Client: What is the target?

Consultant: A GntR C-terminal domain-containing protein from Microbacteriaceae. The site is a helix near the start of its chain, together with nearby loops.

Client: Here is the target sequence: MTESAAISRYGRFERAQEIAAYEGLRDLILSRAIAAGEPLAVERLSDDLDVEPEQLRTAITQLASELLVVRDESGEFCVAPVTAEIVTELFDARTVIEIGAIDAHAARIDDRELAVLDRLARELAGIVAEPLPDLERFLEASHDYHAHVVGLARSAPLSAAYLRLGISRLWRASIADLDWWNLFDVRHHGELTEALRSRDVARAKALVYEHQEQVKRLVHDVIDRTGGSL

And the starting 80-residue minibinder: GMTPKERLKEAFDRLEEAFSAYRRSGGSPESDKELRKAVRDAYDLLDDLRGEAGNPSIRVISEVLREDARDLQELLDANR

This is the structural model for those sequences.
């Protein structure tokens, strides 16, 4: 996609700096270097990340749209605490989007789309079969699988909205010390792929709902063990 | 001397200027030559900056420059 990727050259350095600010701040949040509820000190973070304050403010706005940053009661931006209420809202939103894409578009799924889902489902099963399963690889492959299910709608705005609800990154550190491969139904992705292959829309929707409810309960249990937020 | 970030900005500016001229001219021999030079200079800079990978900002900005240089090199090769 070389020509499309190079369509506009204006402000590429500024865009690169915006990307650096966004990724730098996001990494600090996801690594817990900035605690939940901690105010975002723009001047200090700008120095730490070697970016301009304006670029960091742009990054903060983007992270707020992705629910990693919120305003506290005083109106200051801070790292979003991940509470059971927030988890419920995010998982419910992801479920609505995924089920909607299946309901509207799964009857028209083609062989290429099925092959992608089948490959990802096999990758997920392979990861958990390893002697030391890699949680990060599993969560990334699972994210890719569900993003492809949403992609059946062939709607860039819908896919972008779904990607902004990336809740798995907020809680991954909380389950890394668990036998997490026993907490997930690793057959889900294979079963969902087969339902889509059969054009069994009702079963596909039921599988998505059941899976999201199971994962939501898992995250709630982790949150309860950590004192009510991540 | 110029800082790594200042050098990166200069490389982006050169690519932007050279690509703009390339498109404006319809790929004239002169503009093609200048764009290829800007792409080469960007790769040379990225090689020079390998030791700066410990700065996450420099690393991310360098990755964007490398992607842009690759895209432009592919464009140039496709038009040969």
């Amino acid at each position: 996609m070389t020509e499309s990727a190079a369509i506009s050259r204006y402000g590429r350095f500024e865009r690169a700096q915006e990307i650096a600010a966004y990724e730098g701040l996001r990494d600090l949040i996801l690594s817990r270097a900035i605690a939940a509820g901690e105010p975002l000190a723009v001047e200090r973070l700008s120095d730490d990340l070697d970016v301009e304050p304006e670029q960091l403010r742009t990054a903060i706005t983007q992270l707020a749209s992705e629910l990693l940053v919120v305003r506290d009661e005083s109106g200051e931006f801070c790292v979003a605490p991940v509470t059971a209420e927030i988890v419920t809202e995010l998982f419910d939103a992801r479920t609505v989007i995924e089920i909607g894409a299946i309901d509207a578009h799964a009857a028209r799924i083609d062989d290429r789309e099925l092959a992608v889902l089948d490959r990802l489902a096999r990758e997920l099963a392979g990861i958990v079969a390893e002697p030391l399963p890699d949680l990060e690889r599993f969560l990334e492959a699972s994210h890719d699988y569900h993003a492809h299910v949403v992609g059946l709608a062939r709607s860039a705005p819908l896919s972008a909205a779904y990607l902004r609800l990336g809740i798995s990154r907020l809680w991954r550190a909380s389950i890394a010390d668990l036998d997490w491969w026993n907490l997930f139904d690793v057959r889900h992705h294979g079963e969902l792929t087969e339902a889509l292959r059969s054009r069994d829309v009702a079963r596909a929707k039921a599988l998505v709902y059941e899976h999201q409810e199971q994962v939501k309960r898992l995250v709630h249990d982790v949150i309860d063990r950590t004192g009510g937020s991540l | 001397g110029m800082t790594p970030k200042e050098r990166l900005k200069e490389a982006f500016d050169r690519l932007e200027e050279a690509f703009s001229a390339y498109r404006r001219s319809g790929g004239s021999p002169e503009s093609d030559k200048e764009l290829r030079k800007a792409v080469r200079d960007a790769y040379d800079l990225l090689d020079d900056l390998r030791g700066e990978a410990g700065n996450p900002s420099i690393r991310v900005i360098s990755e964007v420059l490398r992607e842009d240089a690759r895209d432009l090199q592919e464009l140039l090769d496709a038009n040969r």

Consultant: Every structure and effect here is computed, by comparing predicted interfaces, rather than measured.

Client: Binder Lys9 rests on target Phe13, and binder Ile61 on target Phe13, Ala16 and Gln17. With K9E+I61H, would binding suffer?

Consultant: No, it is predicted to hold roughly steady. The pose shifts, but both replacements keep those partners, suggesting some tolerance here. The starting design remains the incumbent.

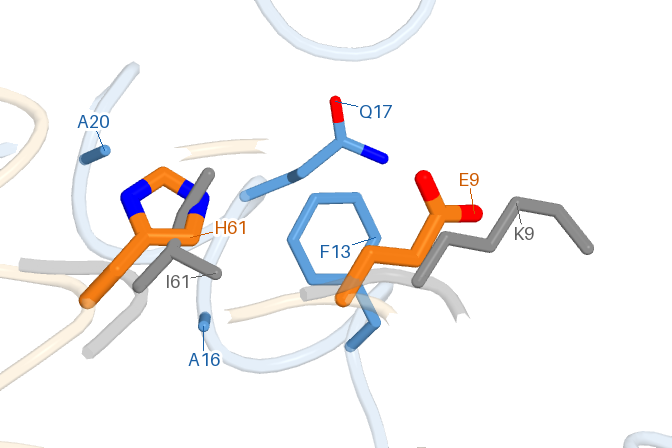
K9E+I61H near target Phe13, Ala16 and Gln17, with old side chains gray, new ones orange and target residues blue. The close-ups each come from a single predicted structure, whose polar contacts are dashed; the description keeps to bonds found in a majority of the models.

Client: Binder Phe12 lies against target Arg12, Phe13 and Ala16, while binder Asp68 forms salt bridges with target Arg9 and Arg12. Does F12Y+D68K bind more tightly than the incumbent?

Consultant: No, far less tightly in the prediction, with no reliable pose. The added hydroxyl may not fit, or lysine may repel the arginines.

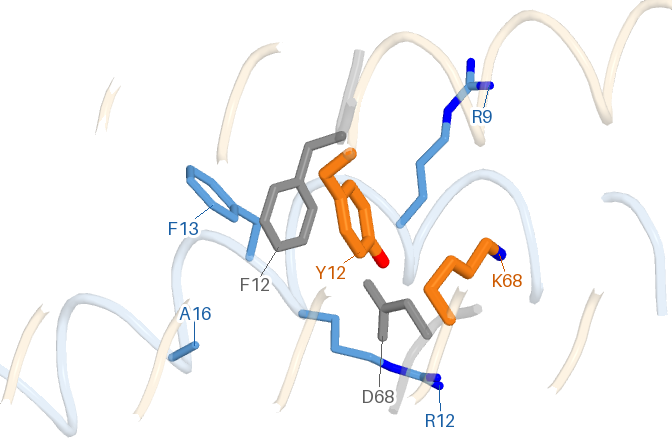
F12Y+D68K beside target Arg9, Arg12, Phe13 and Ala16.

Client: Binder Ser57 hydrogen-bonds to target Asp50's backbone, and binder Val60 touches target Ile19 and Ala20. How would you categorise S57A+V60Y?

Consultant: As affinity-enhancing in the model, so it becomes the incumbent. In a shifted pose, Ala57 grazes target Ala20 and Leu49, while Tyr60 covers target Ala20, Glu23 and Gly24. Small alanine and glycine plausibly leave room for a ring, though neither edit is tested alone.

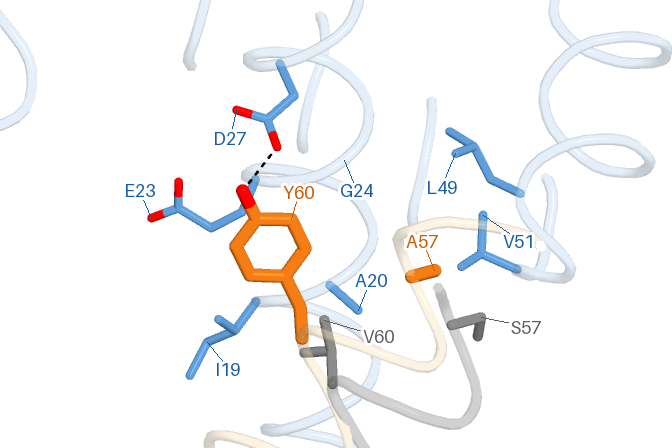
S57A+V60Y near target Ala20, Glu23, Gly24 and Leu49.

Client: Binder Met2 has no stable contact, binder Asp13 grazes target Gly11, and binder Phe19 meets target Tyr10. How does binding shift, if at all, with M2L+D13R+F19H?

Consultant: The prediction shifts sharply downward, so the incumbent stays. None of the new residues holds a contact. Histidine, smaller and more polar, may be a poor partner for the tyrosine.

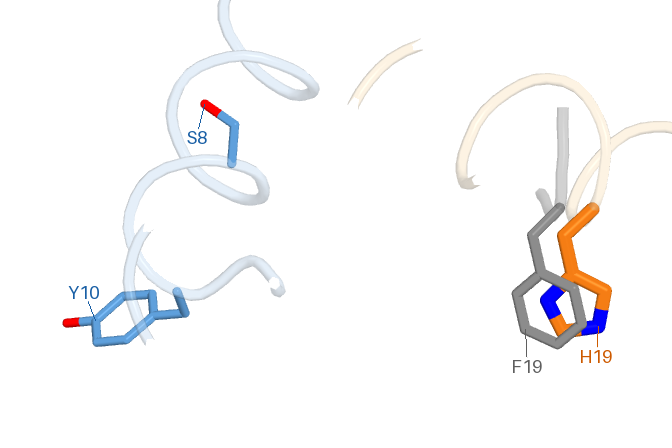
F19H near target Ser8 and Tyr10.

Client: Besides Asp13 near target Gly11, the binder has Val64 on target Ala16 and Ile19, and Asp71 on target Tyr10. Would D13R+V64Q+D71E hurt binding?

Consultant: Yes, it is expected to suffer. Arg13 loses touch, Gln64 keeps valine's partners, and Glu71 adds a salt bridge to target Arg9. The contacts don't explain the decline well, though a polar amide may suit that nonpolar patch poorly.

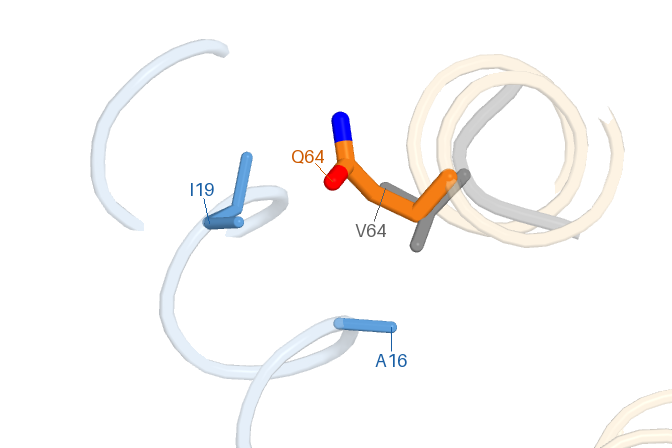
V64Q against target Ala16 and Ile19.

Client: Binder Phe12 now spans target Gly11, Arg12, Phe13 and Ala16. Binder Glu16 touches target Gly11, and binder Arg24 has no lasting partner. Is F12H+E16M+R24E tighter than the incumbent?

Consultant: No, it is predicted to be much weaker, without a dependable pose. Losing phenylalanine's broad nonpolar face is a plausible cause.

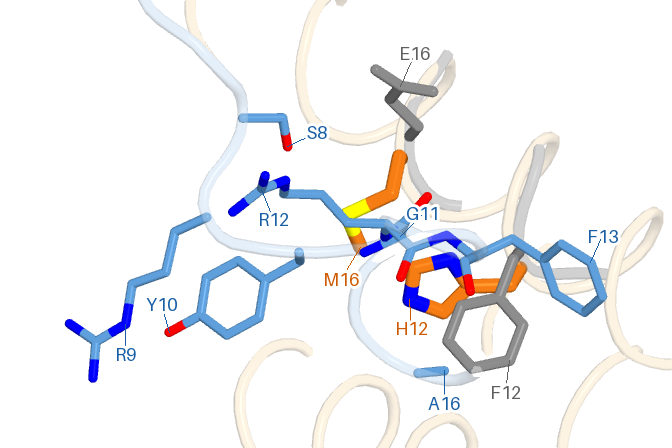
F12H+E16M laid onto the earlier pose, by target Gly11, Arg12, Phe13 and Ala16.

Client: Binder Asp13 brushes target Gly11, binder Phe19 meets target Tyr10, and binder Pro56 leans on target Leu49. Which affinity category fits D13K+F19Y+P56T?

Consultant: Affinity-enhancing, as modelled, making this mutant the incumbent. Lys13 still brushes target Gly11, Tyr19 keeps an aromatic ring on target Tyr10, and Thr56 skims target Gly24 and Leu49. Such similar contacts leave the gain unexplained.

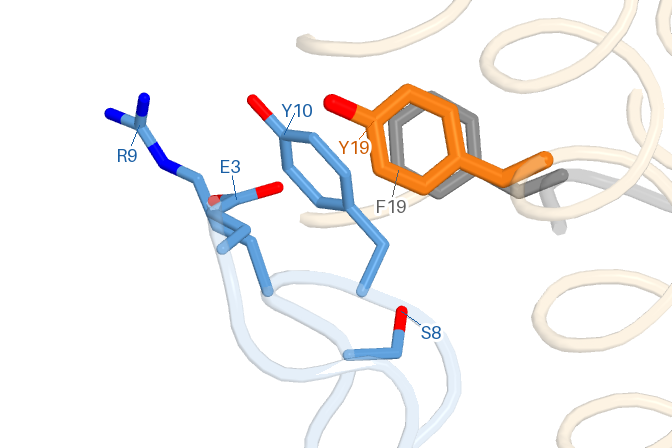
F19Y beside target Ser8, Arg9 and Tyr10.

Client: Binder Leu8 just reaches target Phe13, and binder Ile61 sits on target Phe13, Ala16 and Gln17. Which way, if any, does L8G+I61K move binding?

Consultant: Far downward, by prediction, and no convincing pose emerges. Glycine may loosen the binder's first helix, or lysine may bury a charge against the target's ring.

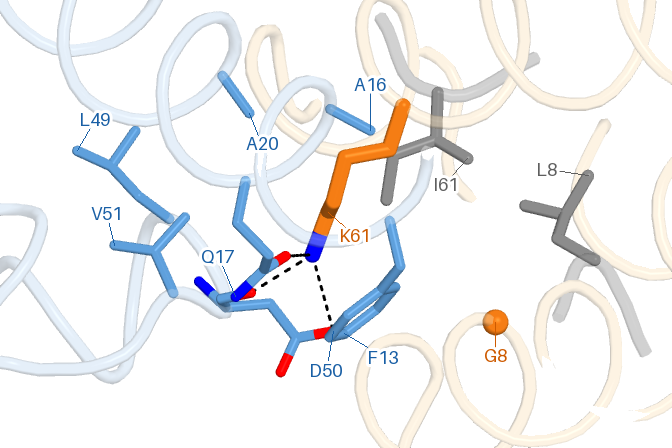
L8G+I61K near target Phe13, Ala16 and Gln17.

Client: Binder Lys5 touches target Phe13 and holds target Asp50 by a salt bridge and a backbone hydrogen bond. Binder Asp68 now touches target Tyr10 and hydrogen-bonds to target Gly11's backbone. With Phe12's patch involved too, would K5V+F12L+D68H weaken binding?

Consultant: Yes, severely in the model, leaving the pose uncertain. Removing two charged anchors and a ring together probably costs too much.

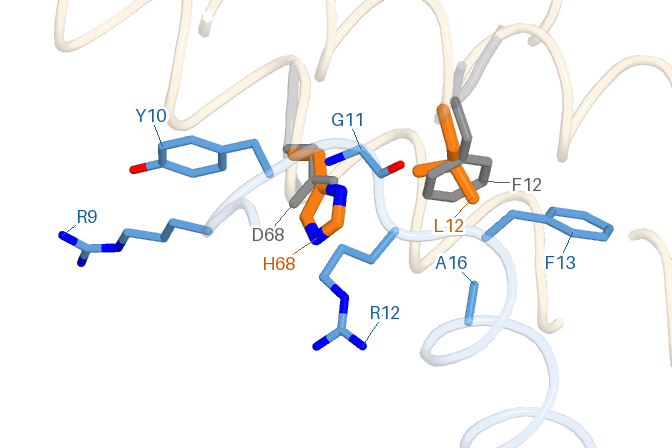
F12L+D68H laid onto the earlier pose, by target Tyr10, Gly11, Arg12 and Phe13.

Client: Binder Tyr60 now covers target Ala20, Glu23 and Asp27, hydrogen-bonding to the last. Binder Phe12 and Ile61 share target Phe13 and Ala16. Does F12I+Y60N+I61F bind more tightly?

Consultant: No, predicted binding is far weaker, with no trustworthy pose. Swapping ring and branched chain may spoil the fit, and asparagine lacks tyrosine's reach.

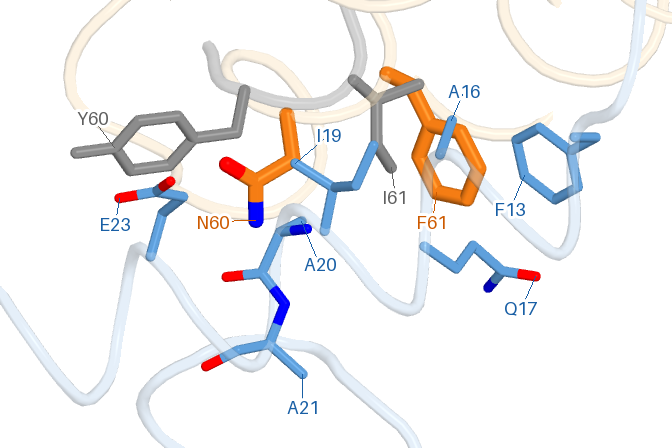
Y60N+I61F laid onto the earlier pose, along target Phe13, Ala16, Ala20 and Glu23.

Client: Binder Arg23 has no regular partner, binder Ala57 now sits against target Asp50, and binder Ile61 against target Phe13, Ala16 and Gln17. How would you classify R23Y+A57W+I61N?

Consultant: Strongly affinity-reducing, as computed, and no firm pose results. Tryptophan may crowd the target's loop, while asparagine offers little nonpolar surface.

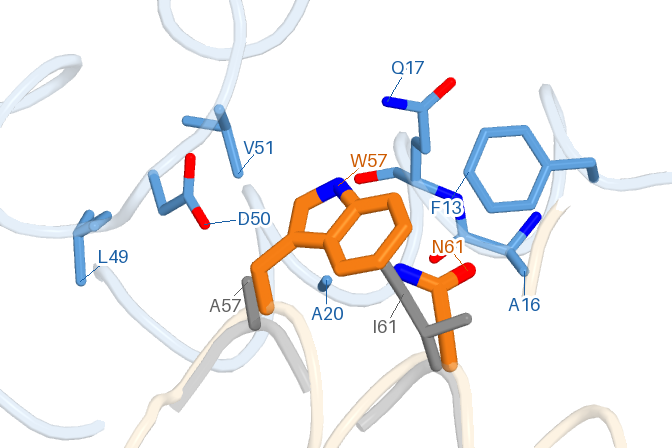
A57W+I61N laid onto the earlier pose, near target Phe13, Ala16 and Asp50.

Client: Binder Lys9 touches target Phe13, and binder Val64 touches target Ala16 and Ile19. Does binding shift with K9R+V64T?

Consultant: It is predicted to shift downward. Binder Arg9 keeps target Phe13 and adds a salt bridge to target Glu14, but Thr64 loses target Ile19. Trading a methyl for a hydroxyl probably weakens that nonpolar contact.

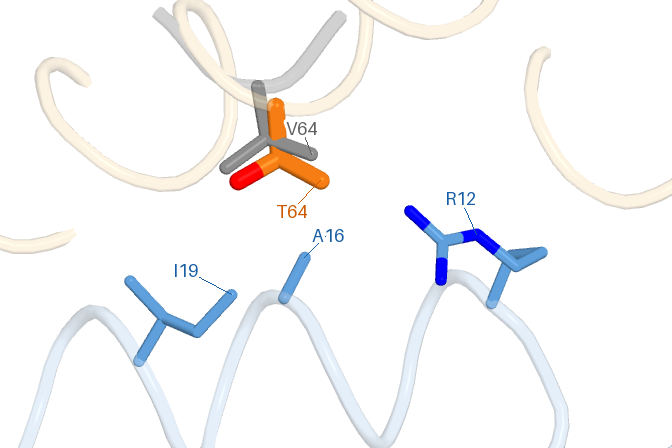
V64T near target Arg12, Ala16 and Ile19.

Client: Binder Tyr19 meets target Tyr10, binder Tyr60 hydrogen-bonds to target Asp27, and binder Val64 covers target Ala16 and Ile19. Would binding suffer with Y19K+Y60F+V64M?

Consultant: Yes, greatly, the model suggests. Lys19 disengages, and Phe60, lacking the hydroxyl, loses target Asp27. Met64 additionally reaches target Arg12 and Arg15, but that apparently cannot compensate.

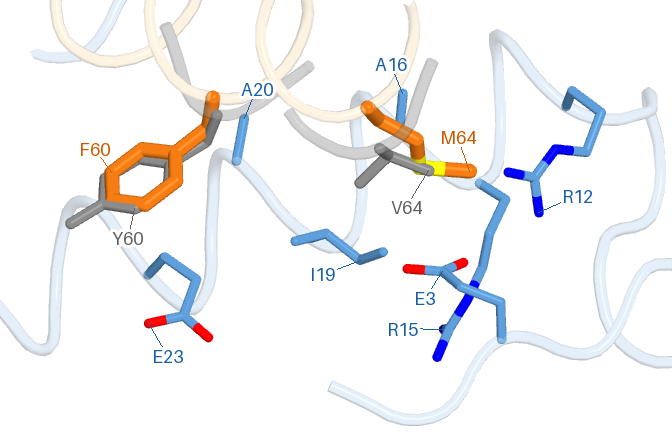
Y60F+V64M along target Arg12, Arg15, Ala16, Ile19, Ala20 and Glu23.

Client: Binder Lys5 pairs with target Asp50, and binder Tyr19 with target Tyr10. Is K5E+Y19R tighter than the incumbent?

Consultant: No, it is expected to bind far less tightly. Glu5 keeps target Phe13 and hydrogen-bonds to target Gln17, but brings its negative charge close to target Asp50. Arg19 has no stable contact. Repulsion and the missing ring probably both matter.

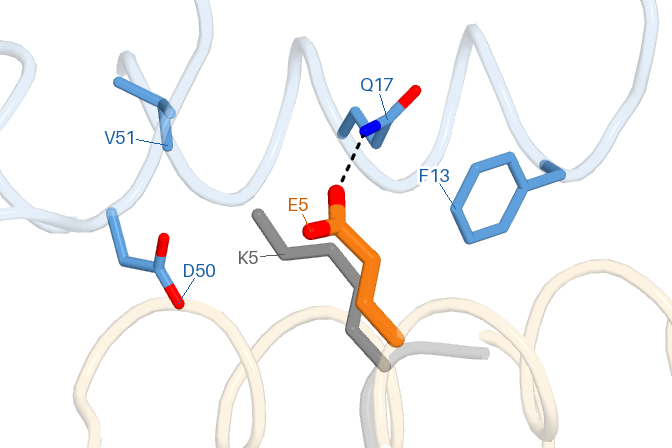
K5E near target Phe13, Gln17 and Asp50.

Client: Binder Phe12 spans target Gly11 to Phe13 plus Ala16, while binder Lys13 and Leu15 only skim target Gly11. Where does F12V+K13H+L15F fall?

Consultant: It is predicted to be strongly affinity-reducing, with no credible pose. Valine may underfill the ring's space, and a ring at 15 seemingly cannot substitute.

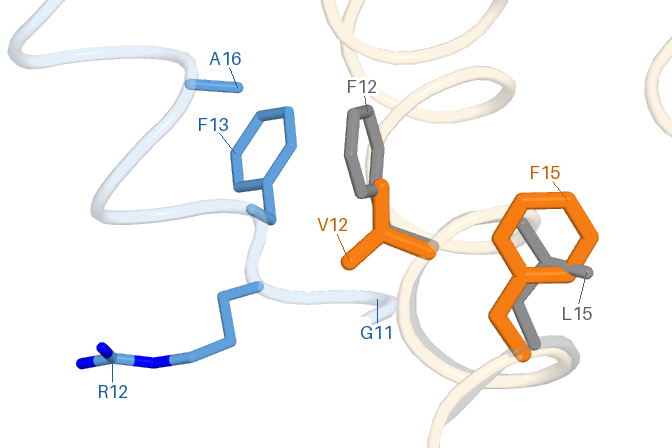
F12V+L15F laid onto the earlier pose, by target Gly11, Arg12, Phe13 and Ala16.

Client: Which design is best overall?

Consultant: The incumbent carrying S57A+V60Y and D13K+F19Y+P56T. It is predicted to bind far better than the start, with a confidently modelled interface.

Its sequence is: GMTPKERLKEAFKRLEEAYSAYRRSGGSPESDKELRKAVRDAYDLLDDLRGEAGNTAIRYISEVLREDARDLQELLDANR

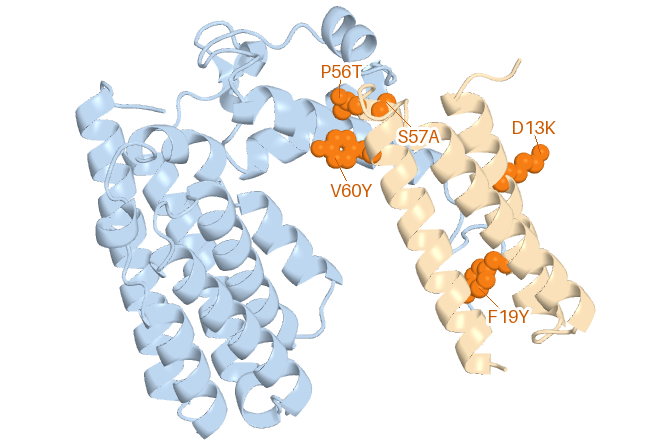
The final complex, with the target pale blue, the binder pale orange and changed side chains as orange spheres.

Client: What does this target want from a binder?

Consultant: The predictions favor a nonpolar centre on target Phe13, Ala16 and Ile19, supplied by binder Phe12, Ile61 and compact Val64. Every mutant replacing Phe12 loses its pose, while position 61 tolerates histidine in one combination.

Around that centre, they favor a positive Lys5 facing target Asp50, a small residue at 57, and Tyr60 reaching target Asp27. At target Tyr10 and Gly11, they favor binder Tyr19 or Phe19, with Asp68 alongside.

They disfavor a negative charge at binder position 5, bulk at 57, polar or longer chains at 64, and histidine, lysine or arginine at 19. Since edits always come in groups, each individual preference remains an inference.